# Reading an antibody interface on a bacterial monooxygenase

The target is a bacterial antibiotic biosynthesis monooxygenase. The site of interest is a largely helical surface where charged and polar side chains lie among hydrophobic ones.

Target sequence: MFVVIFRAKVRSVDSEYSKVAARLRELAMGQFGCVDFQAITEGNNEIALSYWPNEASILEWKSHSEHVLAQQLGRERWYESYSVQVAEIIHEYHVAC

The binder is an antibody Fv with a heavy chain (HC) and a light chain (LC).

Starting sequences: VH: QVQLQESGPGLVKPSETLSLTCTVSGFSISKRFKHWVRQAPGKGLEWLGVIGSSDFTEYNTPFTSRLTISVDTSKNQFSLKLSSVTAADTAVYYCARNEGAIIEHWGQGTLVTVSS VL: EIVLTQSPDFQSVTPKEKVTITCRASQSVSSFVHWYQQKPDQSPKLLIKHASTLLSGIPSRFSGSGSGTDFTLTINSLEAEDAATYYCQQNYEFPWTFGQGTKLEIK

All structures and binding outcomes here come from computation, not measurement. Residues are numbered sequentially along each chain shown, and binder residues carry HC or LC. Each design is compared with the parent sequence, meaning the best one up to that point.

## HC E58→Y

What happens when glutamate in CDR-H2 becomes tyrosine?

Predicted binding is much weaker. In the parent sequence, HC E58 forms a salt bridge with target R23. Tyrosine replaces that negative charge with a bulky ring, and the model no longer places the antibody reliably. Lost charge pairing is a likely cause, though size may also matter. The change is dropped.

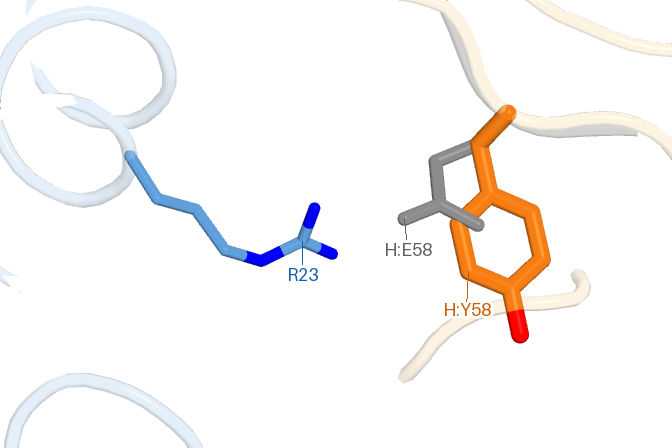
HC E58→Y is overlaid on the parent pose, with the old side chain gray, the new one orange and target R23 blue. The close-ups each come from a single predicted structure, whose polar contacts are dashed; the text goes by what most predictions agree on, which may be fewer bonds.

## HC F33→Y

How does the design fare with tyrosine in place of phenylalanine in CDR-H1?

The calculation strongly disfavors it. HC F33 rests against target L27, G30 and Q31, and its backbone hydrogen-bonds to that of G30. Tyrosine adds only a hydroxyl, which may be hard to accommodate against the helix, but there is no dependable structure to confirm this. The parent sequence stands.

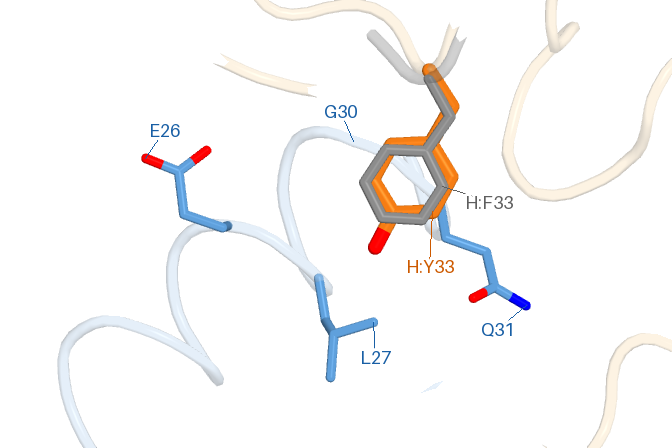
HC F33→Y is superimposed on the parent pose beside target E26, L27, G30 and Q31.

## LC F94→L

What follows from exchanging phenylalanine for leucine in CDR-L3?

A large predicted loss follows. LC F94 lies against target L27, whereas the leucine design has no trustworthy bound arrangement. Both side chains are hydrophobic, so the ring's reach or flat shape probably matters. Phenylalanine stays.

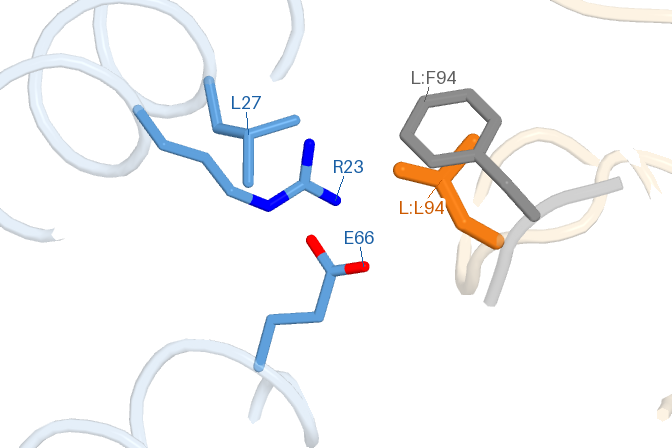
LC F94→L is shown with target R23, L27 and E66.

## HC A101→Q

What does glutamine do in place of alanine in CDR-H3?

It makes predicted binding far weaker. HC A101 sits against target Q31 and F32, close enough for a hydrogen bond between its backbone and that of Q31. Glutamine may be too long for this spot, although its own contacts cannot be assigned with confidence. The change is not kept.

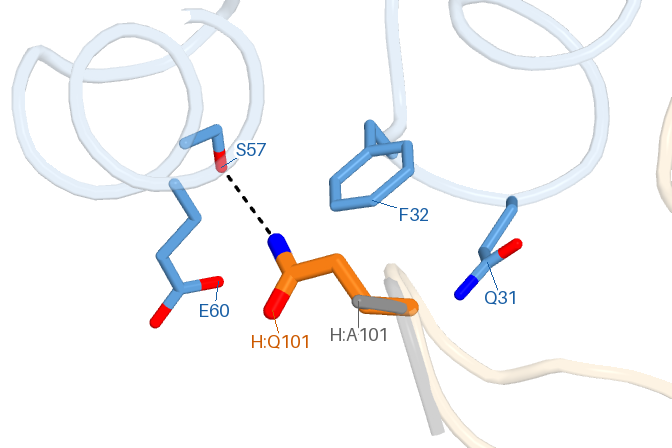
HC A101→Q appears with target Q31, F32, S57 and E60.

## HC E58→S

How does a small, neutral serine compare with the CDR-H2 glutamate?

Serine is disfavored by the calculation. It cannot reproduce the salt bridge to target R23, and the antibody's placement becomes uncertain. The loss is milder than with tyrosine, suggesting that removing the charge has one cost and adding bulk another. HC E58 remains.

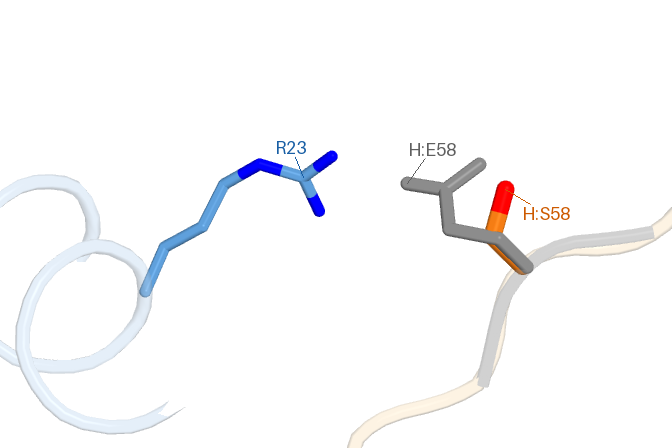
HC E58→S is laid onto the parent pose near target R23.

## HC F33→W

What is the effect of tryptophan at this CDR-H1 position?

The result is a large predicted gain. HC W33 keeps phenylalanine's contacts with target L27, G30 and Q31, and also touches and hydrogen-bonds to E26. The broad indole plausibly suits the flat patch that glycine leaves on a helix, while offering a hydrogen-bond donor in a different place from tyrosine's.

The antibody also shifts. LC S30 gains a hydrogen bond to target E60, and LC Y92 a backbone hydrogen bond to target Q31. The backbone bonds from HC position 33 to target G30 and from HC A101 to target Q31 disappear, as do the contacts of HC K31 with target M29 and HC A101 with target F32. The gain may therefore reflect the whole rearrangement. This design becomes the parent sequence.

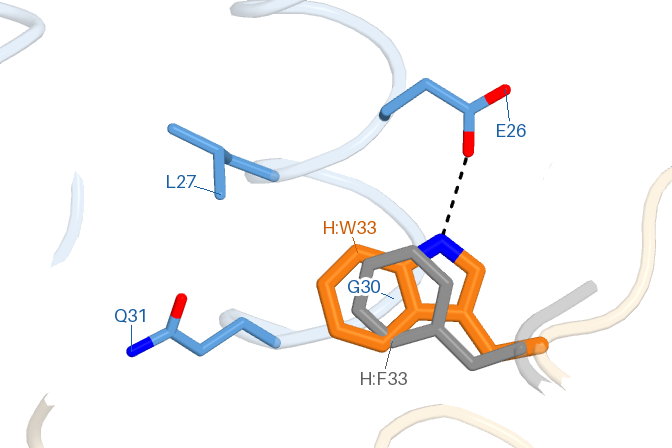
HC F33→W is shown with target E26, L27, G30 and Q31, with the old binder laid onto the new pose.

## HC W33→I

What if that tryptophan becomes isoleucine?

Predicted binding is much weaker, and no reliable complex emerges. Isoleucine is hydrophobic, but its side chain cannot hydrogen-bond to target E26 and is probably too short to cover L27, G30 and Q31 as the indole does. Tryptophan is retained.

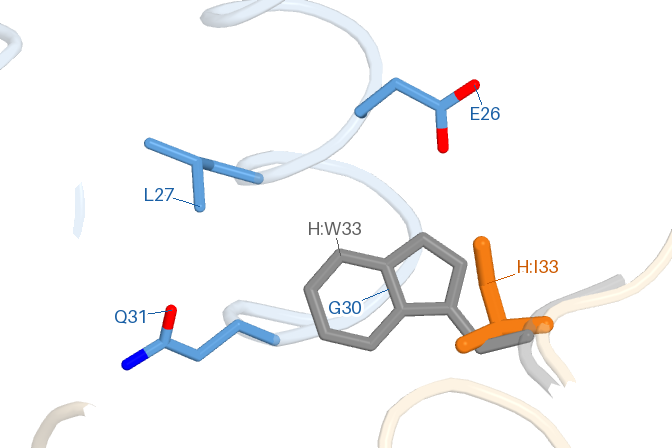
HC W33→I is overlaid on the parent pose with target E26, L27, G30 and Q31.

## HC W33→L and LC F32→N

How do leucine in CDR-H1 and asparagine in CDR-L1 fare together?

The pair is strongly disfavored by the calculation. In the parent sequence, HC W33 covers the target helix around G30, while LC F32 touches target F32 and E60. Both rings are removed, and the model cannot settle on a placement. The isoleucine result suggests that losing tryptophan could be enough, but the two effects are not separated here. Neither change is kept.

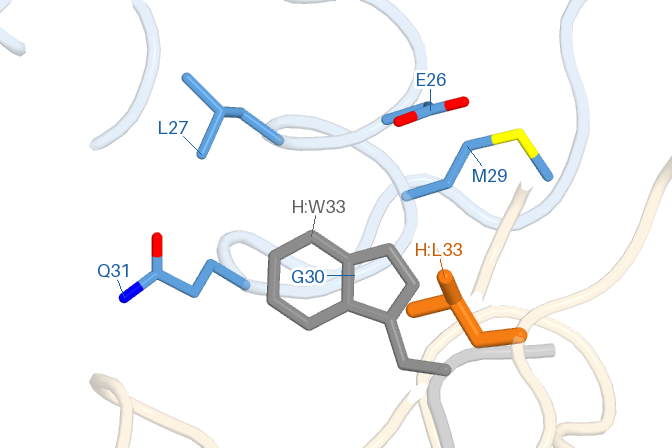
HC W33→L is drawn with target E26, L27, M29, G30 and Q31.

## HC F56→Y and HC A101→K

What comes of pairing tyrosine in CDR-H2 with lysine in CDR-H3?

Together they bring a large predicted loss. HC F56 lies across target R23, E26 and L27, and HC A101 touches target Q31. The new contacts are too uncertain to describe. Lysine may be too long, as suspected for glutamine, or the added hydroxyl may fit poorly, so neither change can be blamed alone. The parent sequence is unchanged.

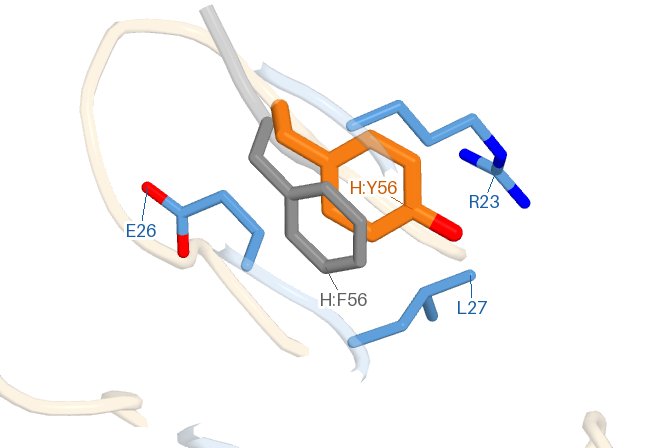
HC F56→Y is superimposed on the parent pose beside target R23, E26 and L27.

## HC S53→K

How does the calculation respond when serine in CDR-H2 becomes lysine?

Predicted binding is weaker. HC S53 hydrogen-bonds to target E26 through both backbone and side chain, and lysine keeps only the backbone bond. Although it brings a positive charge near a glutamate, no salt bridge appears. The short hydroxyl seems better positioned than a long, flexible amine, and serine stays.

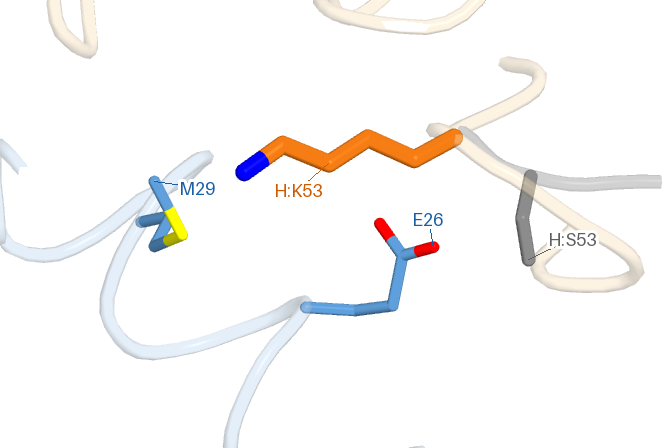
HC S53→K is shown with target E26 and M29.

## HC E58→W

Where does tryptophan in place of the CDR-H2 glutamate leave the design?

It is heavily disfavored by the calculation. Target R23 loses its charged partner, and the binding geometry is left in doubt. Tyrosine, serine and tryptophan all remove the charge, and the two aromatics fare worst, consistent with an extra penalty for bulk. HC E58 is kept.

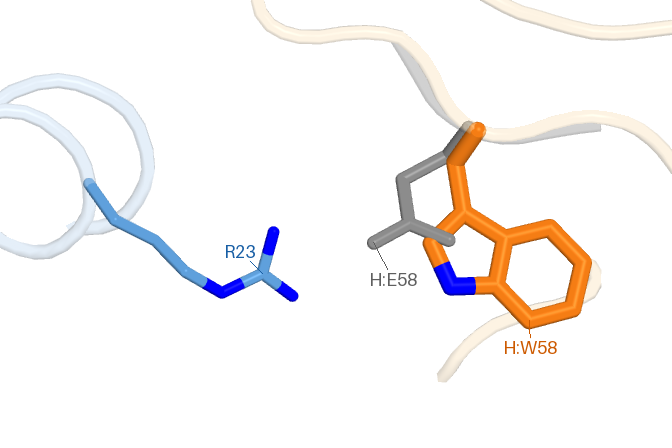
HC E58→W is laid onto the parent pose near target R23.

## HC S53→Y and LC F94→Q

What happens with tyrosine in CDR-H2 and glutamine in CDR-L3?

The predicted loss is large. One change replaces the small serine bonded to target E26, and the other removes the ring that meets target L27. Both positions have already proved sensitive to single changes, so either could contribute, and there is no credible structure to decide between them. Both changes are discarded.

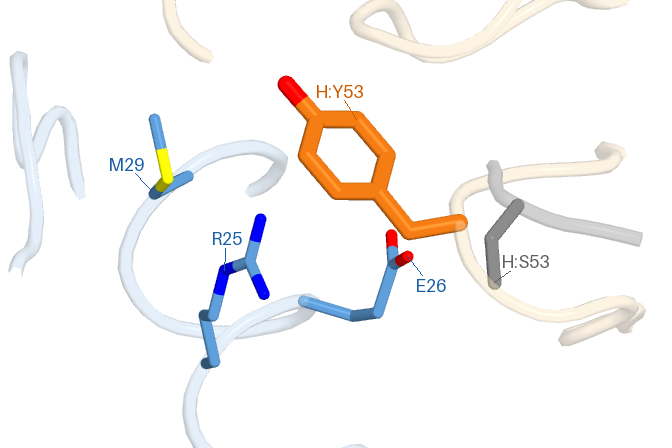
HC S53→Y is overlaid on the parent pose with target R25, E26 and M29.

## HC A101→N and LC F32→H

What do asparagine in CDR-H3 and histidine in CDR-L1 do together?

Predicted binding is stronger. Where alanine only touches target Q31, HC N101 also hydrogen-bonds to its backbone and reaches target G33 in the adjoining loop. LC H32 gives up phenylalanine's contact with target F32 but stays against target E60 and adds a hydrogen bond to it. LC F94 also gains contact with target Q31.

Each change supplies a polar partner at modest size. Asparagine is one carbon shorter than glutamine, which may help it fit, although glutamine was tried in a different parent sequence. The credit belongs to the pair, and both changes are carried forward.

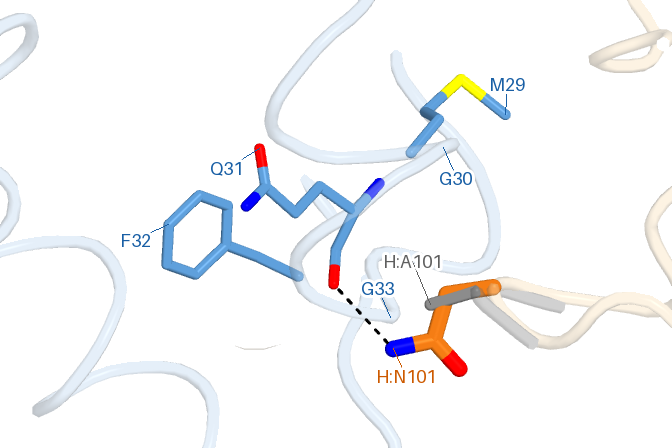
HC A101→N appears with target M29, G30, Q31, F32 and G33.

## HC W33→N

How does asparagine compare with tryptophan in CDR-H1?

The calculation disfavors it by a wide margin and yields no convincing complex. Asparagine could in principle donate a hydrogen bond to target E26, but it lacks the broad face that tryptophan lays over L27, G30 and Q31. Polarity alone appears insufficient, and HC W33 remains.

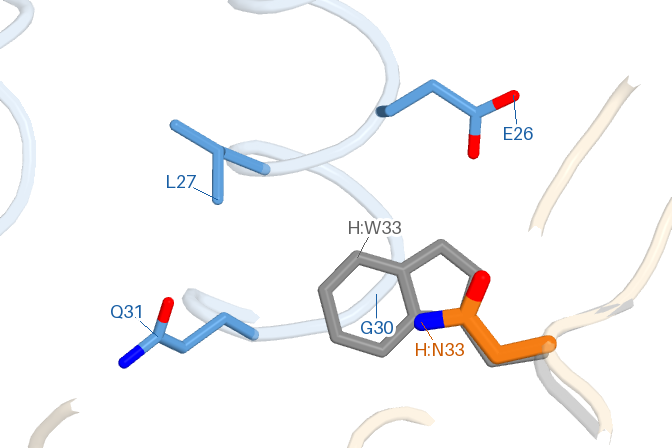
HC W33→N is superimposed on the parent pose with target E26, L27, G30 and Q31.

## HC F56→W

What results when phenylalanine in CDR-H2 grows to tryptophan?

Predicted binding is far weaker. HC W56 still touches target R23 and L27 but loses phenylalanine's contact with E26. The larger ring may sit less snugly, though this small difference in contacts does not fully explain so large a loss. The change is dropped.

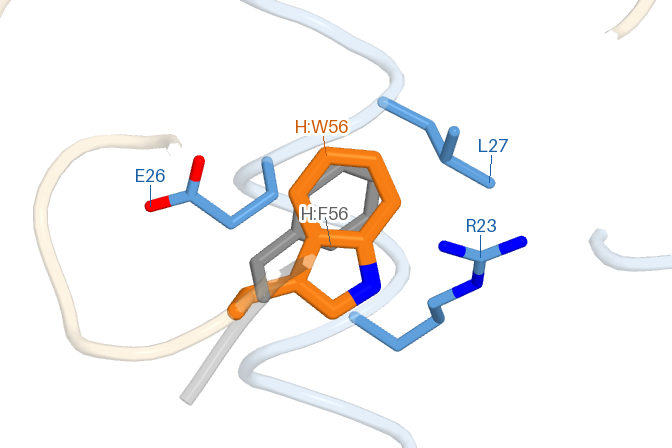
HC F56→W is drawn with target R23, E26 and L27.

## The resulting design and what the target wants

The best design carries HC F33→W, HC A101→N and LC F32→H. Its predicted binding is much stronger than that of the start, and its interface is modelled with moderate confidence.

Final sequences: VH: QVQLQESGPGLVKPSETLSLTCTVSGFSISKRWKHWVRQAPGKGLEWLGVIGSSDFTEYNTPFTSRLTISVDTSKNQFSLKLSSVTAADTAVYYCARNEGNIIEHWGQGTLVTVSS VL: EIVLTQSPDFQSVTPKEKVTITCRASQSVSSHVHWYQQKPDQSPKLLIKHASTLLSGIPSRFSGSGSGTDFTLTINSLEAEDAATYYCQQNYEFPWTFGQGTKLEIK

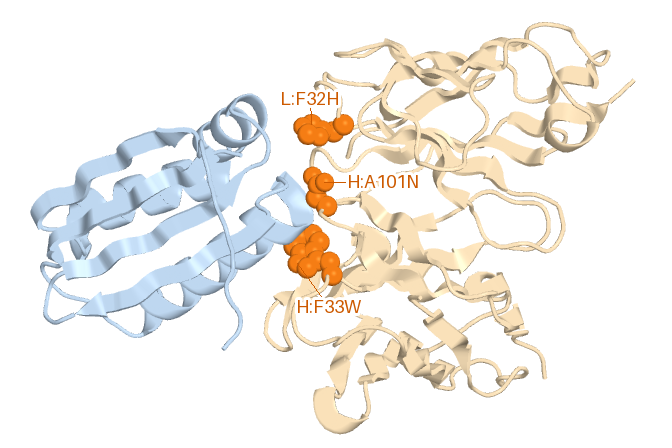
The whole final complex shows the target in pale blue and the binder in pale orange, with side chains that differ from the start as orange spheres.

The predictions favor a heavy chain fitted closely to the target helix from R23 to Q31. They prefer tryptophan at HC position 33 for its broad face and hydrogen bond, a small serine at HC 53 for target E26, phenylalanine at HC 56, and glutamate at HC 58 opposite target R23.

Around target Q31, they favor keeping the aromatic LC F94, which is joined there by LC W96 and by backbone hydrogen bonds involving LC N91 and LC Y92. They also favor, as a pair, the compact polar residues HC N101 and LC H32, which bond to the backbone of target Q31 and to target E60, respectively.

The calculations argue against removing the charge at HC 58, putting long side chains at HC 53 or HC 101, or giving up the rings at HC 33 and LC 94. Nor do they treat aromatics as interchangeable: tyrosine is disfavored at HC 33, and the tryptophan favored there is disfavored at HC 56.